# Side-chain substitutions in a minibinder against a Hyphomicrobiales heme-binding protein

The binder, a 91-residue helical miniprotein, covered a surface of helices and adjoining loops on a heme-binding protein from Hyphomicrobiales. All structures were computed, and all binding outcomes were predictions from those models rather than measurements.

Target sequence: MLATKTALTLEAARTIAAACDKEARSRGLKLVIAIVDDGGHLVLLHRDDNAQVGSVEIATLKARTAVLFRRDTLDFQKVVEGEGRFALLCIPNGVPLDGGVLLRSGSEIIGAIGVSGASDEEDGDIGRIGAAALATACAID

Starting binder sequence: HRLRTLADLKAVVLEHLPRLVEELREEYRARRRAEGLEDDEEEDREAVREQLVQAFRTNVAAYAAQEPEPVDDEAFWRRMAAAVDREVAGR

Predicted starting complex, target first:
Amino acid sequence: MLATKTALTLEAARTIAAACDKEARSRGLKLVIAIVDDGGHLVLLHRDDNAQVGSVEIATLKARTAVLFRRDTLDFQKVVEGEGRFALLCIPNGVPLDGGVLLRSGSEIIGAIGVSGASDEEDGDIGRIGAAALATACAID
Amino acid sequence: HRLRTLADLKAVVLEHLPRLVEELREEYRARRRAEGLEDDEEEDREAVREQLVQAFRTNVAAYAAQEPEPVDDEAFWRRMAAAVDREVAGR
Repeated sequence: MLATKTALTLEAARTIAAACDKEARSRGLKLVIAIVDDGGHLVLLHRDDNAQVGSVEIATLKARTAVLFRRDTLDFQKVVEGEGRFALLCIPNGVPLDGGVLLRSGSEIIGAIGVSGASDEEDGDIGRIGAAALATACAID
Repeated sequence: HRLRTLADLKAVVLEHLPRLVEELREEYRARRRAEGLEDDEEEDREAVREQLVQAFRTNVAAYAAQEPEPVDDEAFWRRMAAAVDREVAGR
């Protein structure tokens, strides 16, 4: 039997990225924002003209890490720091660094945001603002 | 344990490397035995080395992206790769 699922659209990704960019500009941050669907496939990449090019790969990786482990990368980071579980640093193609934030519809994971270019806390804050913008946009529709 | 900066990452990795190597070696050994295969310490050592080198390369890049100025990680990377080789070769 087949199931239905909620899919992240490009329109939603644009709304998220605009909110992230607006907040990044207000803070003077030069960031890369990557948005992936629930399979970890890139839907939108937003690179500030002055962001480090290396942040493209890292933002994408943070987003993919979040969907792969079905948790914000901050939660992953806290486990490594708080429990000393450093073997988690050895996971291929994953990073336990704040800046990867799940996108949800209710309890359903529909994708993730990845943010890179500033401190881990700043990256994470921007990502969480983007996730909140999605929730607001869906409530209006 | 602080793990916020590139310097934190470097310190944590170097301090805990022997434990990380042994944990991974045991995982590969256990996996091989669970599949009914004979022990192969050399193949397991090679797999551990590859996994650690790839994972650390990725994490160093991720933490370096947080730095406000460019970071030259070549010296650290050489130290790390050499340390992994030594630990993997040990017993």

## 1. V53L/N59Q

V53L/N59Q was predicted to enhance binding over the starting design. In the binder's second helix, Asn59 had hydrogen-bonded to the backbone of target Leu89. The longer glutamine bonded to the Gly94 backbone instead and packed against target Leu89 and Val95. Position 53 made no steady contact, so the glutamine's reach was a plausible but unisolated cause. Both substitutions were kept.

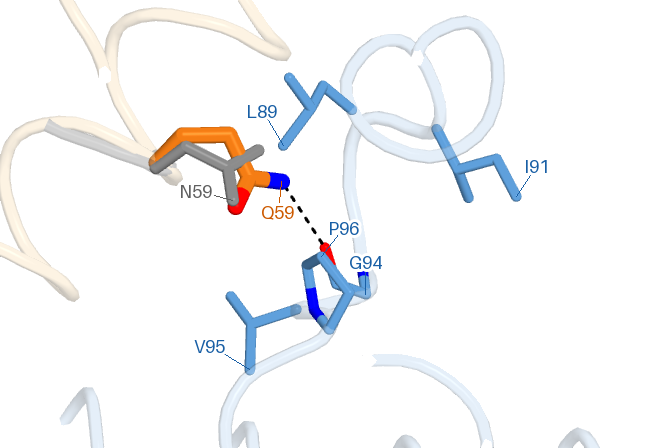
N59Q near target Leu89, Gly94 and Val95, with the old side chain gray, the new one orange and target residues blue. These views use one predicted model apiece and draw its polar contacts as dashes; the text goes by what most predictions agree on, which may be fewer bonds.

## 2. Y63F/E67D

The Y63F/E67D variant was predicted to bind about as well as the best design so far and was not adopted. Binder Phe63 still rested on target Leu97, suggesting that the tyrosine hydroxyl was dispensable. Loop residue 67 lost its backbone hydrogen bond to target Gln52, and binder Gln66 its bond to target Asp120, at little apparent net cost.

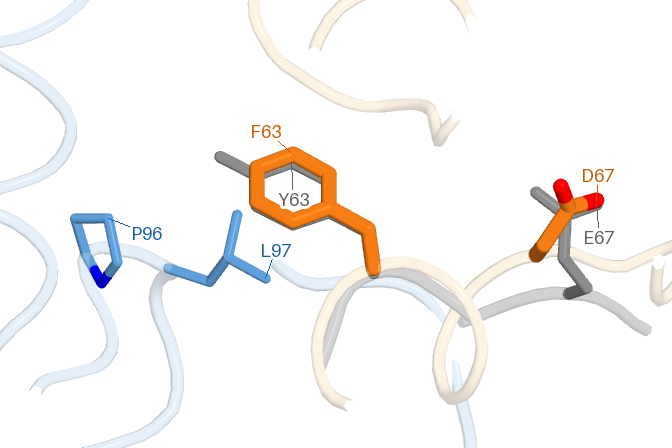
Y63F/E67D with target Pro96 and Leu97.

## 3. L20V/Q66N

Carrying L20V/Q66N, the binder was expected to attach less firmly. In the first helix, valine only grazed target Phe86, Ala87 and Cys90, against which leucine had packed. Binder Asn66 lost glutamine's contact with target Leu97 and its hydrogen bond to the Asp120 backbone. Either shortened side chain could have been responsible.

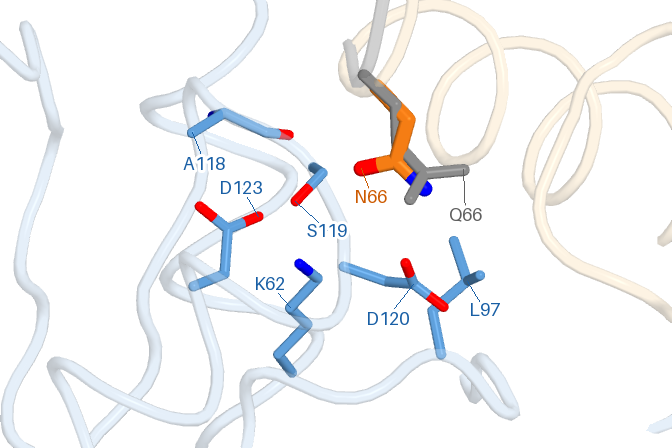
Q66N with target Leu97, Ser119 and Asp120.

## 4. F56H/T58L

F56H/T58L sharply reduced predicted affinity, leaving no reliable bound structure. In the second helix, Phe56 had lightly touched target Leu89 and Cys90, and Thr58 had hydrogen-bonded to the target's Pro92 backbone. A polar ring in nonpolar surroundings or loss of the hydroxyl may have contributed.

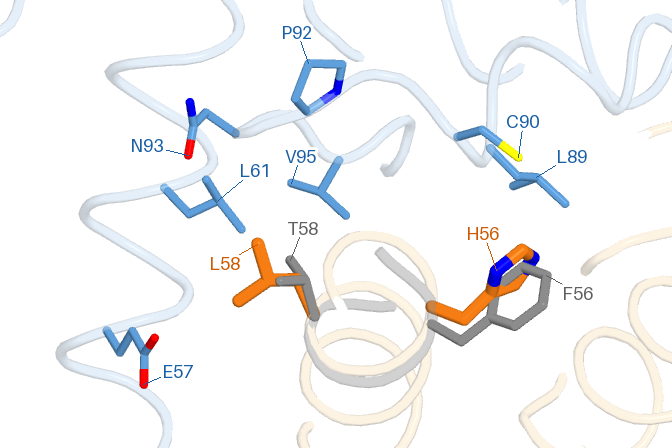
F56H/T58L with target Leu89, Cys90 and Pro92.

## 5. Q54E

Under Q54E, computed affinity barely moved, and the substitution was not kept. Glutamate lay against target Pro92 as glutamine had, suggesting that this second-helix position tolerated a negative charge.

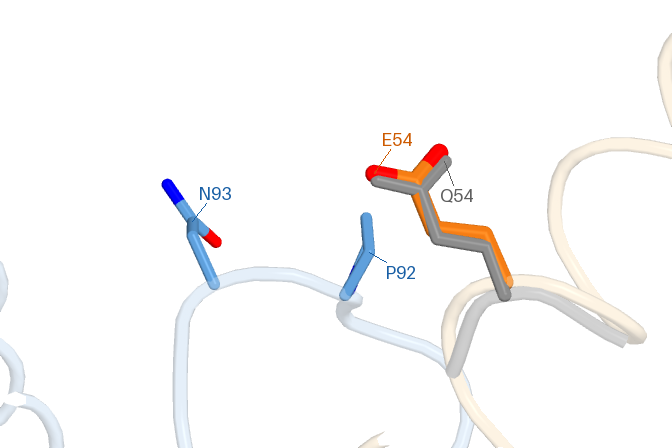
Q54E with target Pro92 and Asn93.

## 6. V13I/D73T

V13I/D73T was expected to raise affinity, and both substitutions were carried forward. Binder Ile13, like valine, only brushed target Leu89, and position 73 in the third helix made no steady contact. Binder Phe56, however, now packed against Leu89, so the benefit may have been indirect.

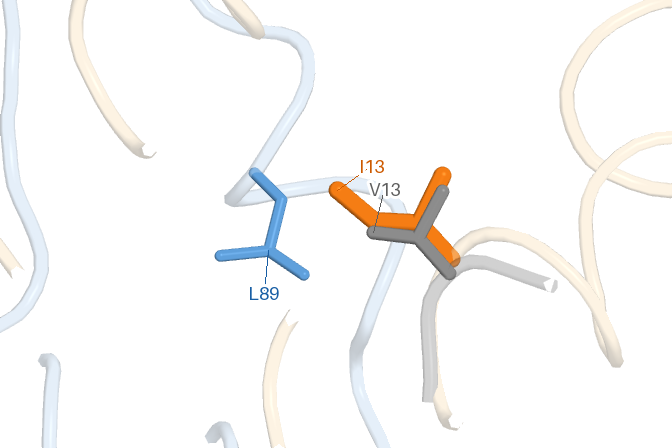
V13I with target Leu89.

## 7. D85Q

D85Q was predicted to enhance binding and was retained. Neither side chain at this third-helix position touched the target steadily, so contacts did not explain the gain. Glutamine generally suits helices better than aspartate and may have steadied the fold.

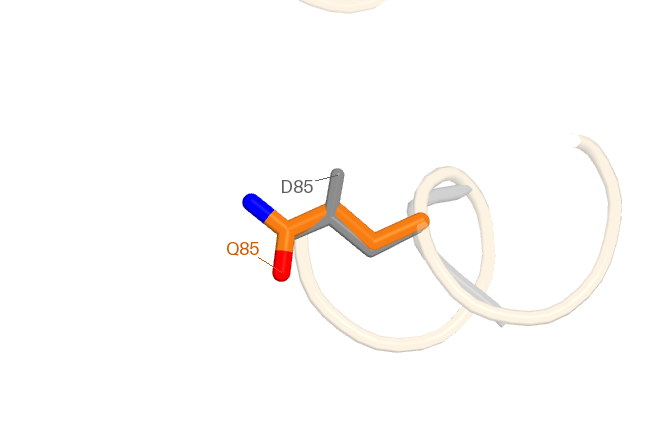
D85Q, with no target residue close enough to be drawn.

## 8. I13P/A64P

The I13P/A64P variant was a far weaker predicted binder than the best design so far, with no dependable placement on the target. Binder Ile13 had barely reached target Leu89, and Ala64 had made no steady contact. Proline cannot donate a backbone hydrogen bond and probably disturbed one or both interface helices.

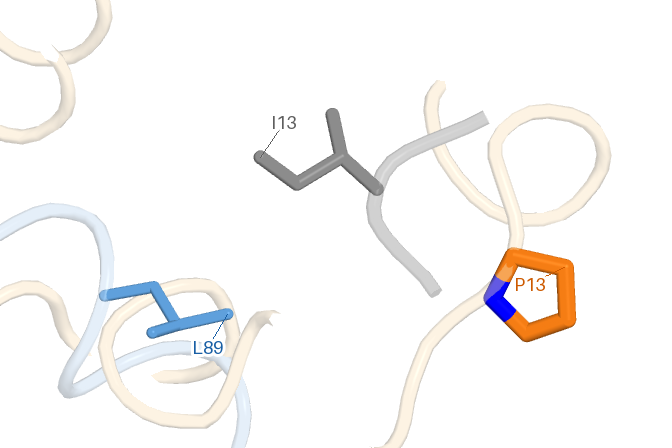
I13P laid onto the earlier design's pose, with target Leu89.

## 9. Q54L/F56L

Carrying Q54L/F56L, the binder was expected to hold less firmly. Binder Leu54 packed more closely on target Pro92, but Leu56 only skimmed target Leu89, whereas phenylalanine had covered both Leu89 and Cys90. Losing the ring plausibly outweighed the contacts gained.

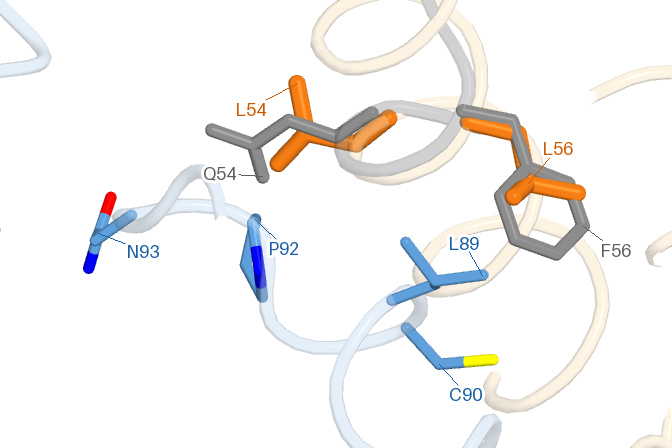
Q54L/F56L with target Leu89, Cys90, Pro92 and Asn93.

## 10. L3N/Q59F

L3N/Q59F greatly reduced predicted affinity, and the complex could not be modeled with confidence. Leu3, in the binder's N-terminal loop, and Gln59 had both contacted target Leu89. Asparagine offered less nonpolar surface, while phenylalanine could not reproduce the hydrogen bond to target Gly94. Either change may have mattered.

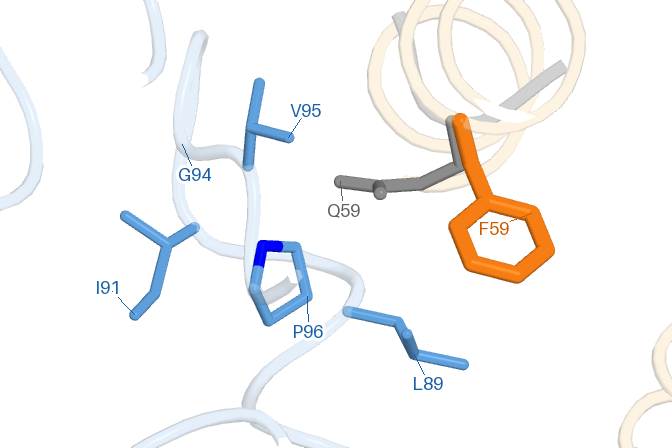
Q59F with target Leu89, Gly94 and Val95.

## 11. Q51K/A61S

Under Q51K/A61S, computed affinity fell steeply. Gln51, in the second helix, had hydrogen-bonded to the backbone of target Cys90 and packed against Pro92; lysine scarcely reached either. Binder Ser61 grazed target Ile58 as alanine had, making the lost amide the likelier cause.

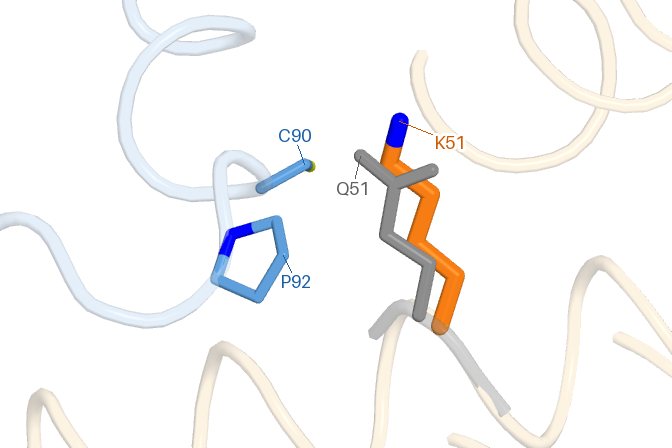
Q51K with target Cys90 and Pro92.

## 12. Q54A/Y63F

Q54A/Y63F was expected to lower affinity. Binder Ala54 lost glutamine's light contact with target Pro92 and Asn93, while Phe63 stayed on target Leu97. Because Y63F had appeared in a neutral variant, the shortening at position 54 was the more likely, though unproven, explanation.

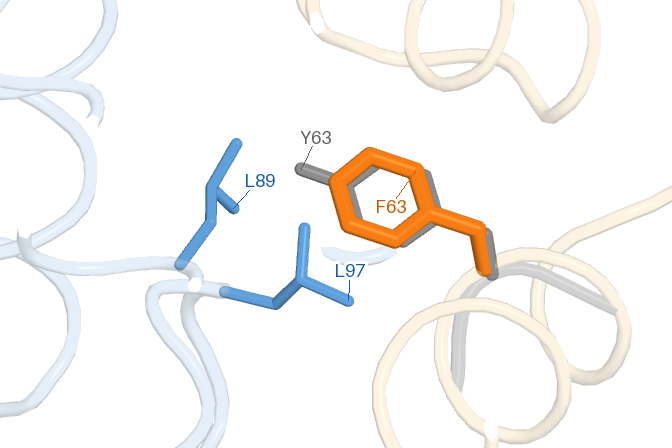
Y63F with target Leu89 and Leu97.

## 13. R4K/L9D

R4K/L9D was predicted to weaken binding severely, and no trustworthy complex emerged. Binder Arg4 had formed a salt bridge with target Glu81, and Leu9 in the first helix had packed on target Leu89. Lysine preserved the positive charge, so placing aspartate against a nonpolar residue was probably the greater disruption.

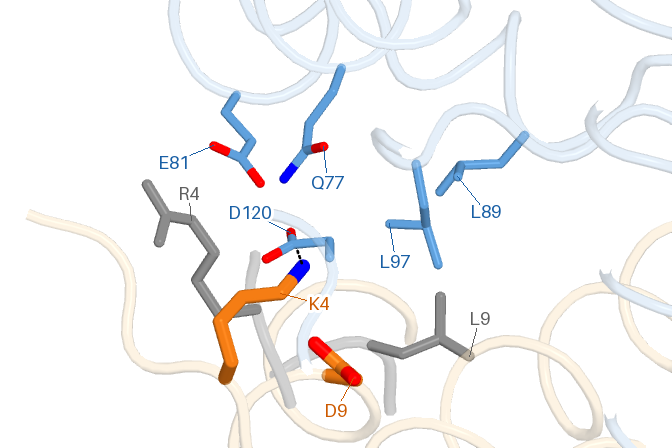
R4K/L9D with target Glu81, Leu89 and Asp120.

## 14. Q59L/A62W

The Q59L/A62W variant was a much weaker predicted binder than the best design so far. Binder Leu59 contacted target Leu89 and Pro96 but could not hydrogen-bond to Gly94. Binder Ala62 had fitted against target Ile58 and Val95; tryptophan met Ile58 and Leu97 instead. Its bulk may have displaced neighbors, since binder Leu9 and Gln66 also lost packing.

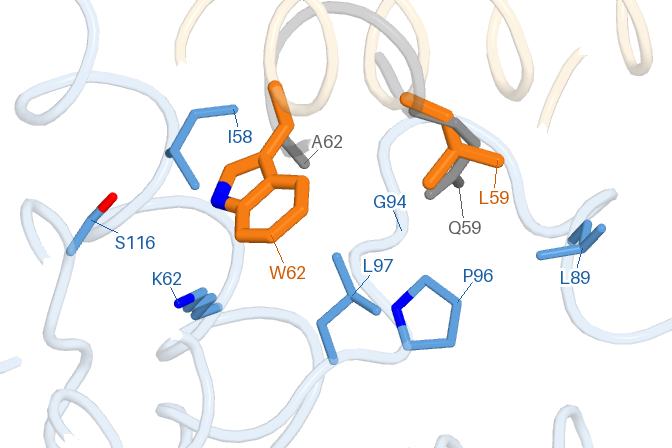
Q59L/A62W with target Ile58, Leu89, Gly94 and Leu97.

## 15. L52R

Carrying L52R, the binder was expected to attach far less firmly, and its position on the target became uncertain. Leu52, in the second helix, had packed against target Cys90. This lone substitution suggested that the nonpolar contact could not accommodate a long, charged side chain.

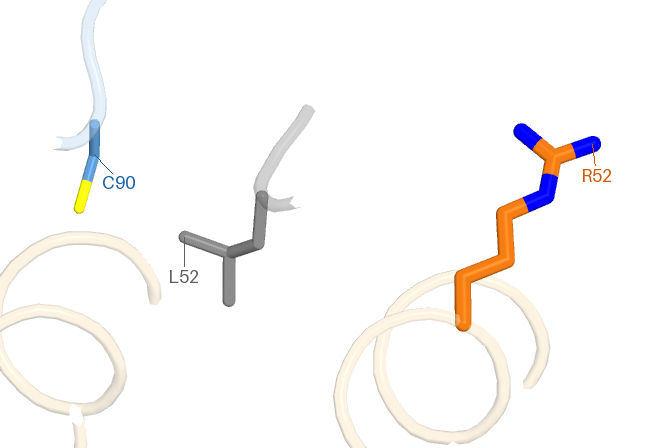
L52R laid onto the earlier design's pose, with target Cys90.

## 16. V12F/T58V

V12F/T58V markedly reduced predicted affinity. In the first helix, Phe12 extended valine's contact with target Phe86 to Val80 and Leu89, but binder His1 lost its hold on target Glu81 and Phe86. Binder Val58 gave up threonine's packing against target Asn93. Crowding by the ring or removal of the hydroxyl could have accounted for the decline.

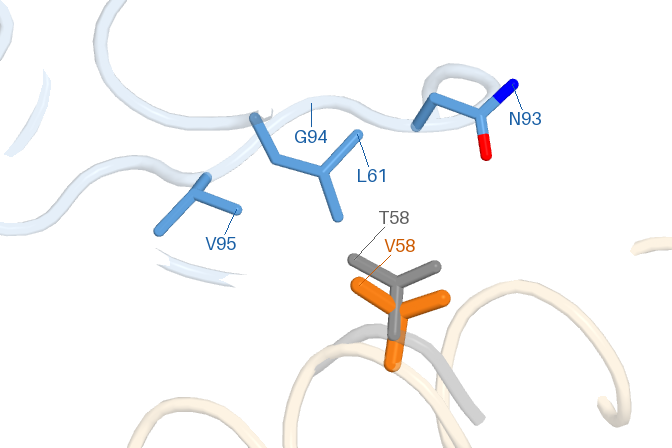
T58V with target Leu61, Asn93 and Val95.

## 17. L9K/Y63Q

Under L9K/Y63Q, computed affinity dropped substantially. Binder Lys9 left target Leu89 and only brushed Leu97, while Gln63 lost tyrosine's contact with Leu97. Binder Phe56 and Gln66 also lost packing, consistent with polar side chains loosening a shared hydrophobic cluster.

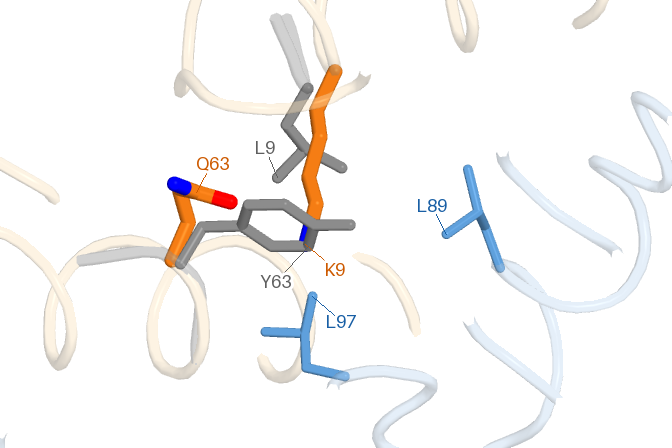
L9K/Y63Q with target Leu89 and Leu97.

## 18. L20H/Q54S

L20H/Q54S was expected to lower affinity. Binder His20 kept leucine's contacts with target Phe86, Ala87 and Cys90, but its polar ring may have suited them less well. Binder Ser54, shorter than glutamine, retained only a faint contact with target Pro92. The two effects were not separated.

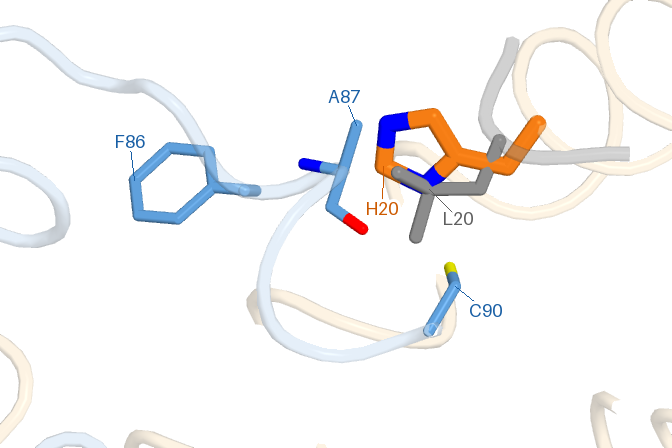
L20H with target Phe86, Ala87 and Cys90.

## 19. F56M/Y63E

F56M/Y63E was predicted to reduce binding greatly. Binder Met56 kept contact with target Leu89 but not Cys90, and Glu63 hardly touched target Leu97. Binder Leu9 and Gln66 lost packing too, suggesting that one or both aromatic rings had helped organize the interface.

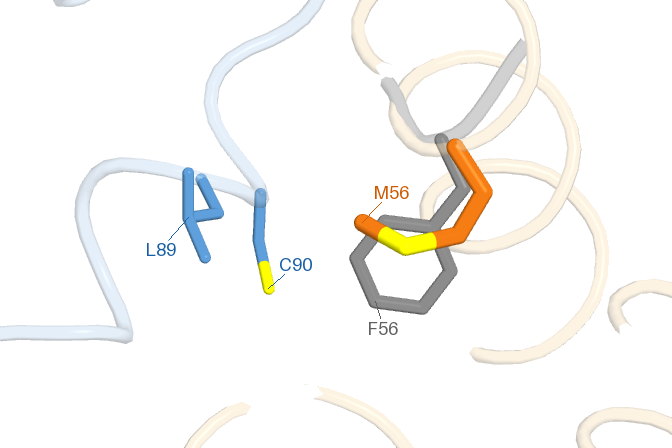
F56M with target Leu89 and Cys90.

## The best design and what the target wants

The best design combined V13I, V53L, N59Q, D73T and D85Q. It had a confidently modeled interface and was predicted to bind far better than the starting design.

Final binder sequence: HRLRTLADLKAVILEHLPRLVEELREEYRARRRAEGLEDDEEEDREAVREQLLQAFRTQVAAYAAQEPEPVDTEAFWRRMAAAVQREVAGR

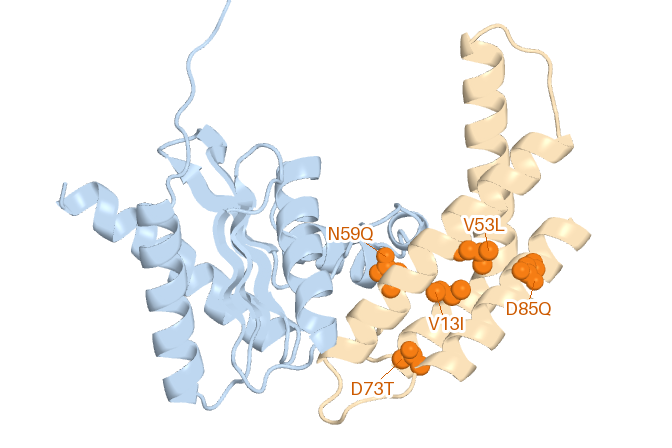
The final complex, with the target pale blue, the binder pale orange and side chains differing from the start shown as orange spheres.

The predictions favored nonpolar coverage of target Phe86, Leu89, Cys90 and Leu97. The binder supplied it with leucines at positions 3, 9, 20 and 52, phenylalanine at 56 and an aromatic ring at 63. Compact Val12 and Ala62 were preferred to large rings.

Around this patch, the models favored binder glutamines at 51, 59 and 66, which hydrogen-bonded to the backbones of target Cys90, Gly94 and Asp120, respectively. Binder Arg4 paired with target Glu81, Thr58 lay against target Asn93, and position 54 accepted glutamine or glutamate.

Most substitutions were tested in pairs, so these individual preferences remained inferences. Overall, the predictions argued against charged or polar groups on the hydrophobic patch, shortening or replacing the hydrogen-bonding glutamines, extra bulk at close-fitting positions and proline within the interface helices.